The target is the UDP-N-acetylglucosamine transferase subunit ALG13 from fleas (Pulicidae), possibly a single domain of it: MSTIFMTVGTTSFDDAVSAVLKEDVIEIFKESGFKHMIIQVGNTKLNLDSSITYPGFNISCYKFKNSIQDDILKADFVISHAGAGSCIEVLNAKKPLLVVVNEKLMGNHQMELANTLANLGCLRYCTISNIKEVLRMDFTLLNSPPEKNTDRFVKYLNGVMGF

The starting design is a 93-residue minibinder: MLRIRAESRAFRLANIFLRAFQNSDDNVSFDPALFNAFEELYAEEKEEEEEDEDDEDAYVRVLIRFIAKEFGAEENPELREVLERLEERFLRR

Backbone model:
Amino acid sequence: MSTIFMTVGTTSFDDAVSAVLKEDVIEIFKESGFKHMIIQVGNTKLNLDSSITYPGFNISCYKFKNSIQDDILKADFVISHAGAGSCIEVLNAKKPLLVVVNEKLMGNHQMELANTLANLGCLRYCTISNIKEVLRMDFTLLNSPPEKNTDRFVKYLNGVMGF
Amino acid sequence: MLRIRAESRAFRLANIFLRAFQNSDDNVSFDPALFNAFEELYAEEKEEEEEDEDDEDAYVRVLIRFIAKEFGAEENPELREVLERLEERFLRR
Repeated sequence: MSTIFMTVGTTSFDDAVSAVLKEDVIEIFKESGFKHMIIQVGNTKLNLDSSITYPGFNISCYKFKNSIQDDILKADFVISHAGAGSCIEVLNAKKPLLVVVNEKLMGNHQMELANTLANLGCLRYCTISNIKEVLRMDFTLLNSPPEKNTDRFVKYLNGVMGF
Repeated sequence: MLRIRAESRAFRLANIFLRAFQNSDDNVSFDPALFNAFEELYAEEKEEEEEDEDDEDAYVRVLIRFIAKEFGAEENPELREVLERLEERFLRR
């Protein structure tokens, strides 16, 4: 149980990718017991090898796959951009989640779901400037998202639609 | 971004699901954050299938697919049935 998965979605987030590749961040990952990181880098402009080796820590990179679900399921910790789909998929898989927000985009709708989930204690978020401080927090303390009551959901739909 | 017209089939379905979400969670109102999540999910899928621009059926399919996954339709026959009936009501034939 030693793998980090990082995803930036369908676009790119090269500043976040560069931040996690810095040696001081890699040391935090190693101190936390991680040995591998897989990074989905999107349409990156960074000149990255598909495999990067540090003492005691390996990194694999790829741009896209048909699905990131297998990489989420293999991971013990997920770092994600603030995309709603990624956040929901990670939390449904019950994985600890750090969201890295782009400070230049703060105040748009991308943050609304991530802020809601963070206020419920279901994920942590950071900016690039404080990523190291947040990475040192205890992610085993995160809450599960509120449980959905599917029977009530279905009953409501049947009632409204007259089914 | 996604611009759902107020009287479109997709808009009507999205609001039905939003009210159903609010009814299914005793502790948390799923407010604009969930609606924005629907729009974001659609934008991600439309990026892959951008050839047809006026396709309310694409919006409807995204919404139904999201609900099926989020509530576990494979494991819940009643949910699967209600989603099939919603498809029949809201998709073009």

The site centers on a target helix bearing Phe153, Tyr156 and Leu157, flanked by Lys148 on one side and Met161 and Phe163 on the other. The binder's first, third and fourth helices gather here, while its second reaches toward the target's Ala84 and Leu113. Every structure and outcome below is a prediction, and none rests on a binding measurement. Swaps are always in the binder, and each variant is built from the running best and compared with it.

Q: The binder's Ile67, in helix 3, rests against the target's Phe153. What does I67E do?

A: The swap is computed to be unfavorable, and the variant has no reliable binding pose. A carboxylate beside an aromatic ring probably loses water without gaining a partner. Ile67 stays.

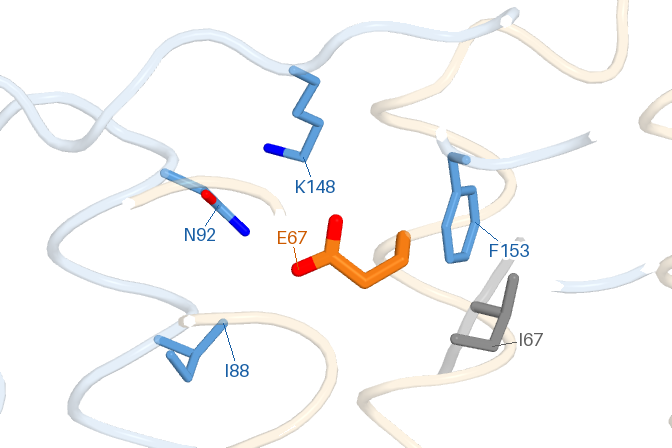
I67E near the target's Ile88, Asn92, Lys148 and Phe153, with the old side chain gray, the new one orange and target residues blue. Only one of the repeated predictions is pictured each time, with dashes for its possible hydrogen bonds; the text counts only contacts that most of the models share.

Q: Arg85, in binder helix 4, lies against the target's Phe163. How does R85W fare?

A: This variant is expected to be a weaker binder, and its placement is uncertain. A broad, rigid indole may not fit where a flexible chain did. Arg85 is retained.

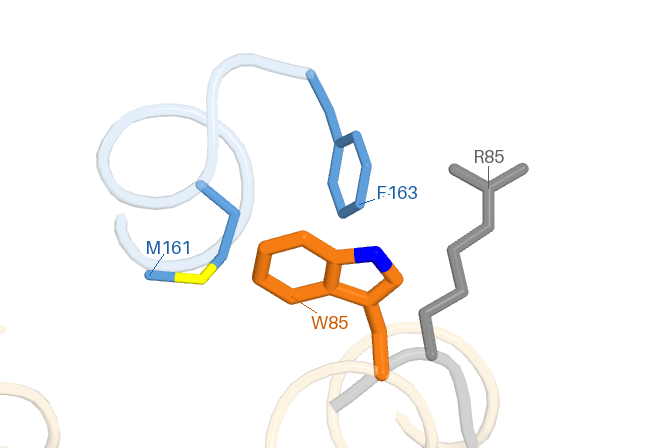
R85W with the target's Met161 and Phe163.

Q: Leu86, also in helix 4, touches the target's Leu157, Met161 and Phe163. What follows from L86Y?

A: Predicted binding is about the same, so Leu86 stays. Tyrosine keeps those contacts and hydrogen-bonds to the backbone of Leu157, while the binder's Ile16 reaches the target's Val160. The new bond may merely repay the cost of taking a hydroxyl out of water.

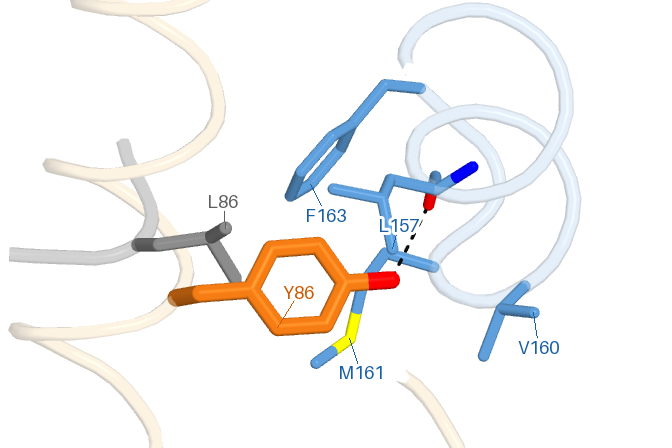
L86Y among the target's Leu157, Val160, Met161 and Phe163.

Q: Ala20, in binder helix 1, nestles against the target's Phe153, Tyr156 and Leu157. What is the effect of A20V?

A: It is computed to be unfavorable and is dropped. No dependable pose emerges. The helices likely approach too closely here to admit a branched side chain.

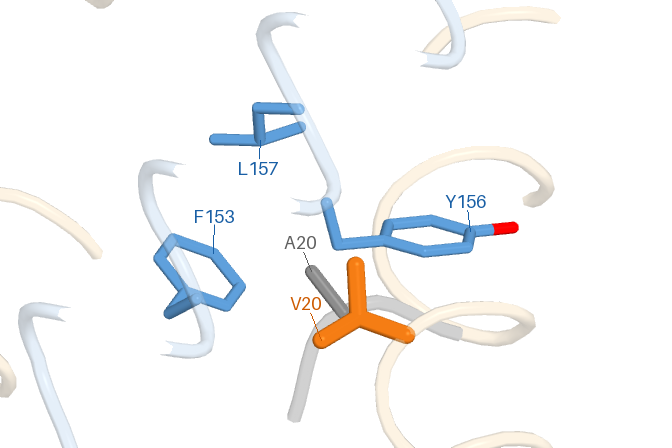
A20V facing the target's Phe153, Tyr156 and Leu157.

Q: The binder's Glu44, in helix 2, grazes the target's Gly85, and its Arg89, in helix 4, leans on Met161. What do E44H and R89L do together?

A: The pair is expected to make a weaker binder and is not kept. With the pose unresolved and neither swap tried alone, the cause cannot be assigned.

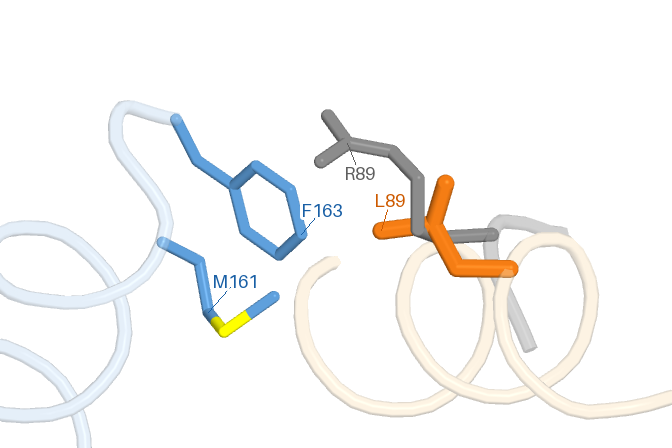
R89L beside the target's Met161 and Phe163.

Q: Phe30, in binder helix 2, has no consistent contact with the target. What does F30Y bring?

A: The swap is computed to be favorable, giving a new running best. Tyr30 lightly brushes the target's Leu113, Thr116, Leu117, Leu120 and Pro146, although the binder's Val82 loses touch with Phe163. Tyrosine may suit the edge of this hydrophobic patch, where its ring can meet leucines while its hydroxyl stays in water.

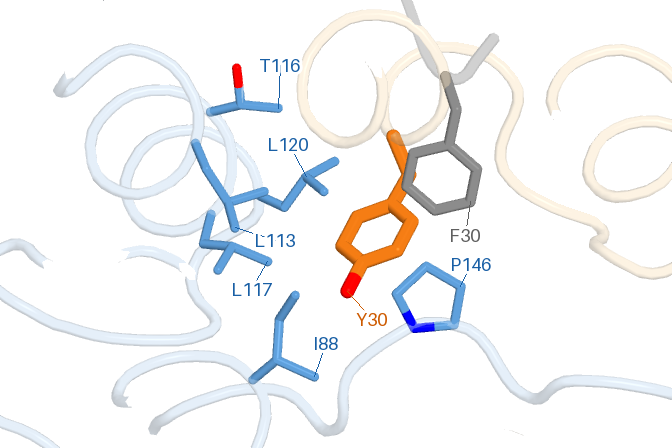
F30Y near the target's Leu113, Thr116, Leu117, Leu120 and Pro146.

Q: Phe17, in binder helix 1, sits against the target's Leu157. How does F17Y turn out?

A: A weaker binder is expected, with no trustworthy pose, and Phe17 remains. In these nonpolar surroundings the added hydroxyl probably lacks either room or a hydrogen-bond partner.

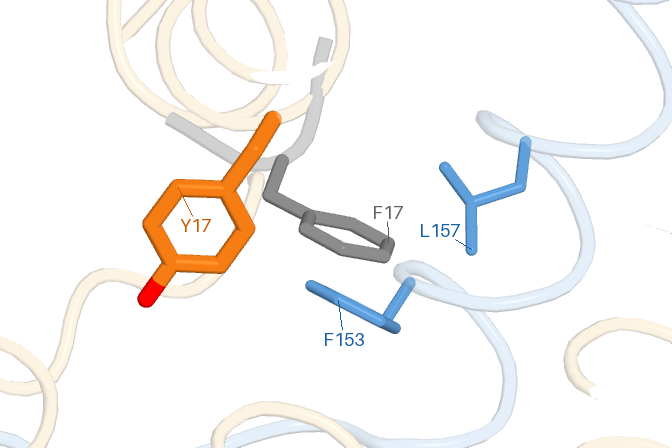
F17Y, laid onto the earlier design's pose, with the target's Phe153 and Leu157.

Q: Leu34, in binder helix 2, makes no lasting target contact. What happens with L34F?

A: The change is computed to be unfavorable, so Leu34 stays. The complex cannot be modelled with confidence, and the contacts offer no explanation.

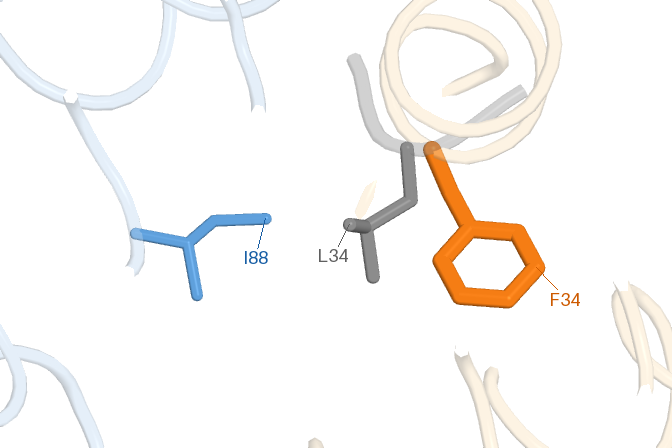
L34F with the target's Ile88.

Q: The binder's Ile67 still touches the target's Phe153. What about I67R?

A: This variant is expected to be a much weaker binder and is discarded. It has no well-defined pose. Taken with the glutamate result, this suggests that the position accepts neither sign of charge.

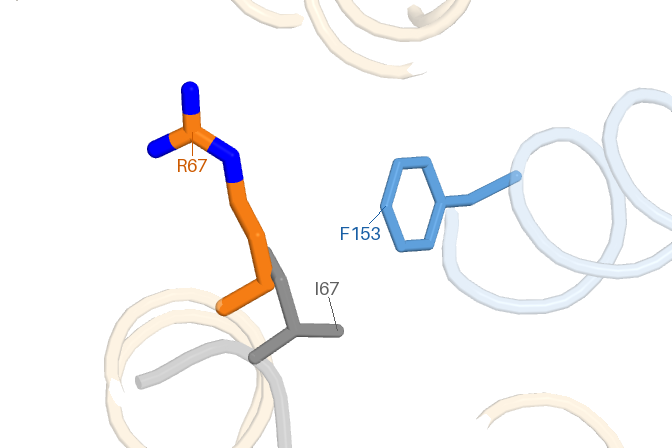
I67R beside the target's Phe153.

Q: In binder helix 1, Ser24 touches the target's Asn149 and Phe153, with a backbone-to-backbone hydrogen bond to Asn149, and Asp25 skims Pro146 and Glu147. The binder's Ala33, in helix 2, meets Leu113 and Thr116, and its Arg85 meets Phe163. What comes of combining S24A, D25T, A33V and R85K?

A: The set is computed to be strongly favorable, and all four swaps enter the running best. Ala24 keeps the backbone bond and the Phe153 contact, Thr25 grazes the target's Glu147, Lys148 and Arg152, Val33 fits against Ile88, Leu113 and Leu117, and Lys85 stays on Phe163.

Elsewhere, the binder's Phe17 gains the target's Phe153, and Tyr30 settles onto Leu120 and Pro145. The binder's Asn36 loses a hydrogen bond to Glu112, and its Phe66 leaves Ile88. Fuller hydrophobic packing at position 33 and removal of an acid near Glu147 are plausible contributors, but no single swap can be credited.

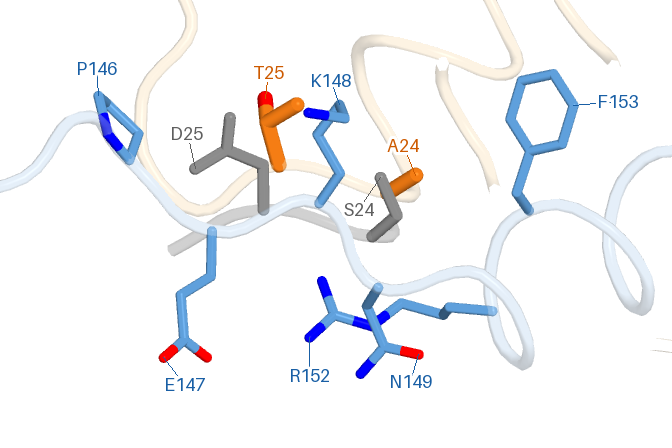
S24A and D25T along the target's Pro146, Glu147, Lys148, Asn149, Arg152 and Phe153.

Q: The binder's Ala20 presses against the target's Phe153, Tyr156 and Leu157. What does A20G do?

A: The variant is expected to be a stronger binder and becomes the running best. Gly20 only brushes Phe153 and Tyr156, but the binder's Ile16 gains a backbone hydrogen bond with Tyr156, and its Asn76 bonds to the target's Asp151. The binder's Leu79 slips off Phe153. Glycine usually costs helix stability, yet here it may let the helices draw closer, consistent with valine's poor showing.

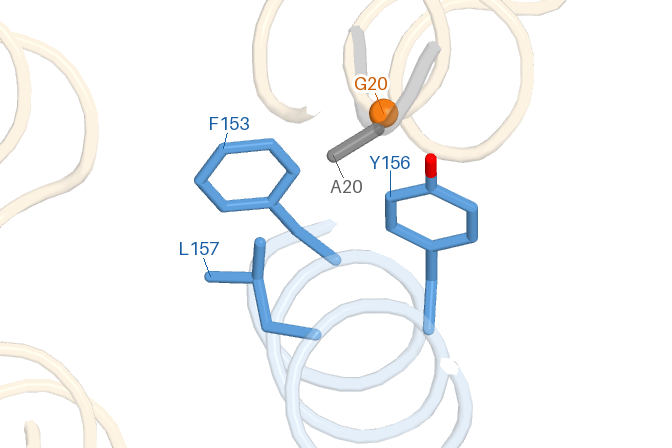
A20G facing the target's Phe153, Tyr156 and Leu157.

Q: Arg3, in the binder's opening loop, has no persistent target contact. Asn23, in helix 1, touches the target's Tyr156 and makes a backbone hydrogen bond with Arg152. How do R3H and N23V fare?

A: Together they are computed to be favorable, and both are carried forward. His3 remains unengaged, while Val23 keeps the old interactions and also lies against Arg152. The binder's Leu79 regains Phe153, and the Asn76 bond to Asp151 disappears. Valine's fit against the ring and the arginine's carbon chain is the likelier cause, though it was not tested alone.

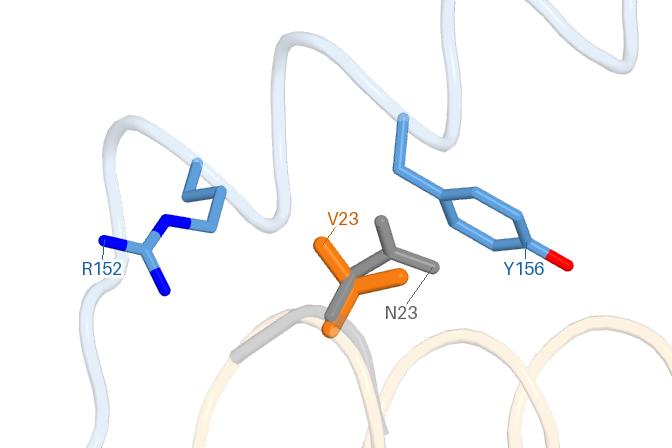
N23V with the target's Arg152 and Tyr156.

Q: The binder's Ile4, in the opening loop, holds no regular contact, and its Phe21, in helix 1, now only grazes the target's Phe153. What results from I4L with F21M?

A: The pair is computed to be roughly neutral and is not adopted. Leu4 stays uninvolved, Met21 grazes the same ring, and the binder's Phe17 loses the target's Leu157. Position 21 apparently tolerates another large nonpolar residue.

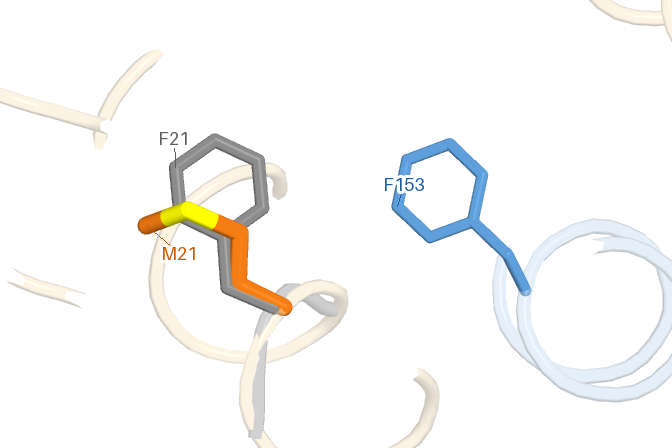
F21M near the target's Phe153.

Q: With the binder's Phe21 still lightly touching the target's Phe153, what does F21D do?

A: A much weaker binder is expected, so Phe21 stays. Asp21 just reaches the target's Lys148 and Phe153, forming no salt bridge. The binder's Thr25 gains Pro146 and Lys148, but along its helix 2, Tyr30 loses Leu120, Leu34 loses Lys148 and Asn36 loses Ala84. Nonpolar bulk at position 21 may support the binder's own core and so hold that helix in place.

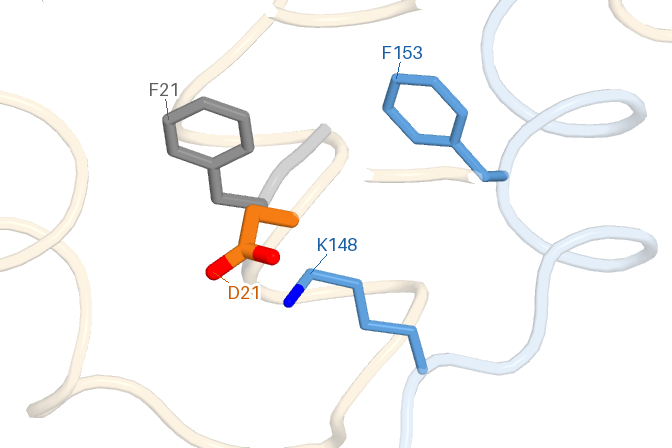
F21D near the target's Lys148 and Phe153.

Q: Besides Phe21 skimming the target's Phe153, the binder's Phe71, in helix 3, touches Lys148 and Phe153 and makes a backbone hydrogen bond with Thr150. In binder helix 4, Leu79 meets Thr150, Phe153 and Val154, and Val82 meets Leu157 and Phe163. What do F21N, F71L, L79M and V82A do together?

A: The combination is computed to be strongly unfavorable and is set aside. Asn21 brushes the target's Lys148 and Phe153. Leu71 touches the same residues as before but lacks the hydrogen bond, Met79 keeps leucine's partners, and Ala82 only skims Leu157, Asn158 and Phe163.

New contacts, including a hydrogen bond from the binder's Arg89 to the Met161 backbone, do not compensate. The binder's Ile16 loses its bond with Tyr156, Phe17 loses Leu157, and Tyr30 loses Leu120. Reduced hydrophobic bulk is a likely cause, and Asn21 echoes Asp21, but the blame cannot be divided.

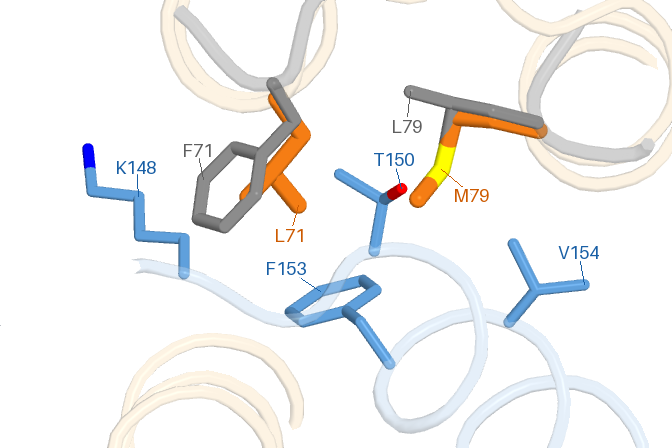
L79M and F71L around the target's Lys148, Thr150, Phe153 and Val154.

Q: Arg9, in binder helix 1, forms no stable target contact, while Ser29, in a binder loop, touches the target's Leu120. What is the effect of R9A with S29A?

A: Predicted binding hardly changes, and neither swap is kept. Ala9 stays clear and Ala29 still touches Leu120, suggesting that the serine hydroxyl matters little. The binder's Ile16 gains packing against the target's Tyr156 as Arg19 loses it.

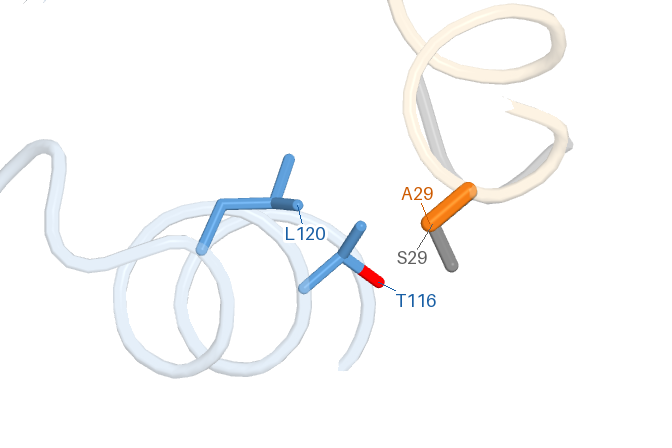
S29A near the target's Thr116 and Leu120.

Q: The binder's Ile67 continues to lie against the target's Phe153. How does I67S compare?

A: The variant is expected to bind about as well, and Ile67 is retained. Ser67 still touches Phe153. The binder's Thr25 and Glu70 gain interactions with the target's Lys148, and Phe71 with Thr150, while Leu34 loses Lys148. A small neutral residue seems acceptable, so glutamate and arginine probably suffered from their charge or length, although they were tried in earlier designs.

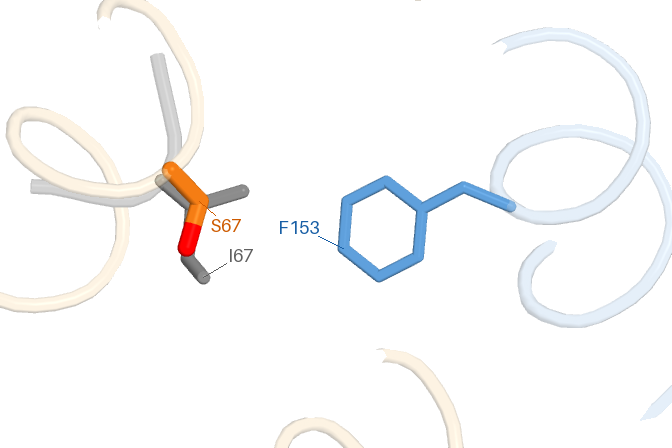
I67S beside the target's Phe153.

The overall best design carries R3H, A20G, N23V, S24A, D25T, F30Y, A33V and R85K. It has a confidently modelled interface and is expected to be a much stronger binder than the start. Its sequence is: MLHIRAESRAFRLANIFLRGFQVATDNVSYDPVLFNAFEELYAEEKEEEEEDEDDEDAYVRVLIRFIAKEFGAEENPELREVLEKLEERFLRR

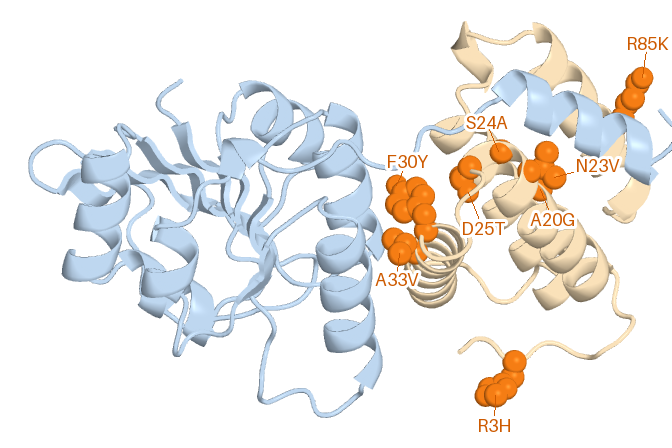
The whole final complex, with the target pale blue, the binder pale orange and side chains that differ from the start as orange spheres.

The predictions favor a largely nonpolar surface around the target's Phe153, Val154 and Leu157, supplied by the binder's Phe17, Ala24, Ile67, Phe71, Leu79 and Val82, with Leu86 continuing it to Met161 and Phe163. They favor glycine at binder position 20 and a large nonpolar residue at 21, with Val23 covering the target's Arg152 and Tyr156. The target's patch of Ile88, Leu113, Leu117 and Leu120 suits the binder's Tyr30 and Val33, though both valines, at 23 and 33, arrived alongside other swaps.

Polar anchors complete the modelled interface: backbone hydrogen bonds at binder positions 16, 23, 24 and 71, Glu40 bonding to the backbone of the target's Ala84 and Gly85, and Glu70 pairing with its Asn92 and Lys148. The predictions argue against charged side chains at binder position 67, small polar ones at 21, added bulk at 20, tyrosine at 17, phenylalanine at 34 and tryptophan at 85.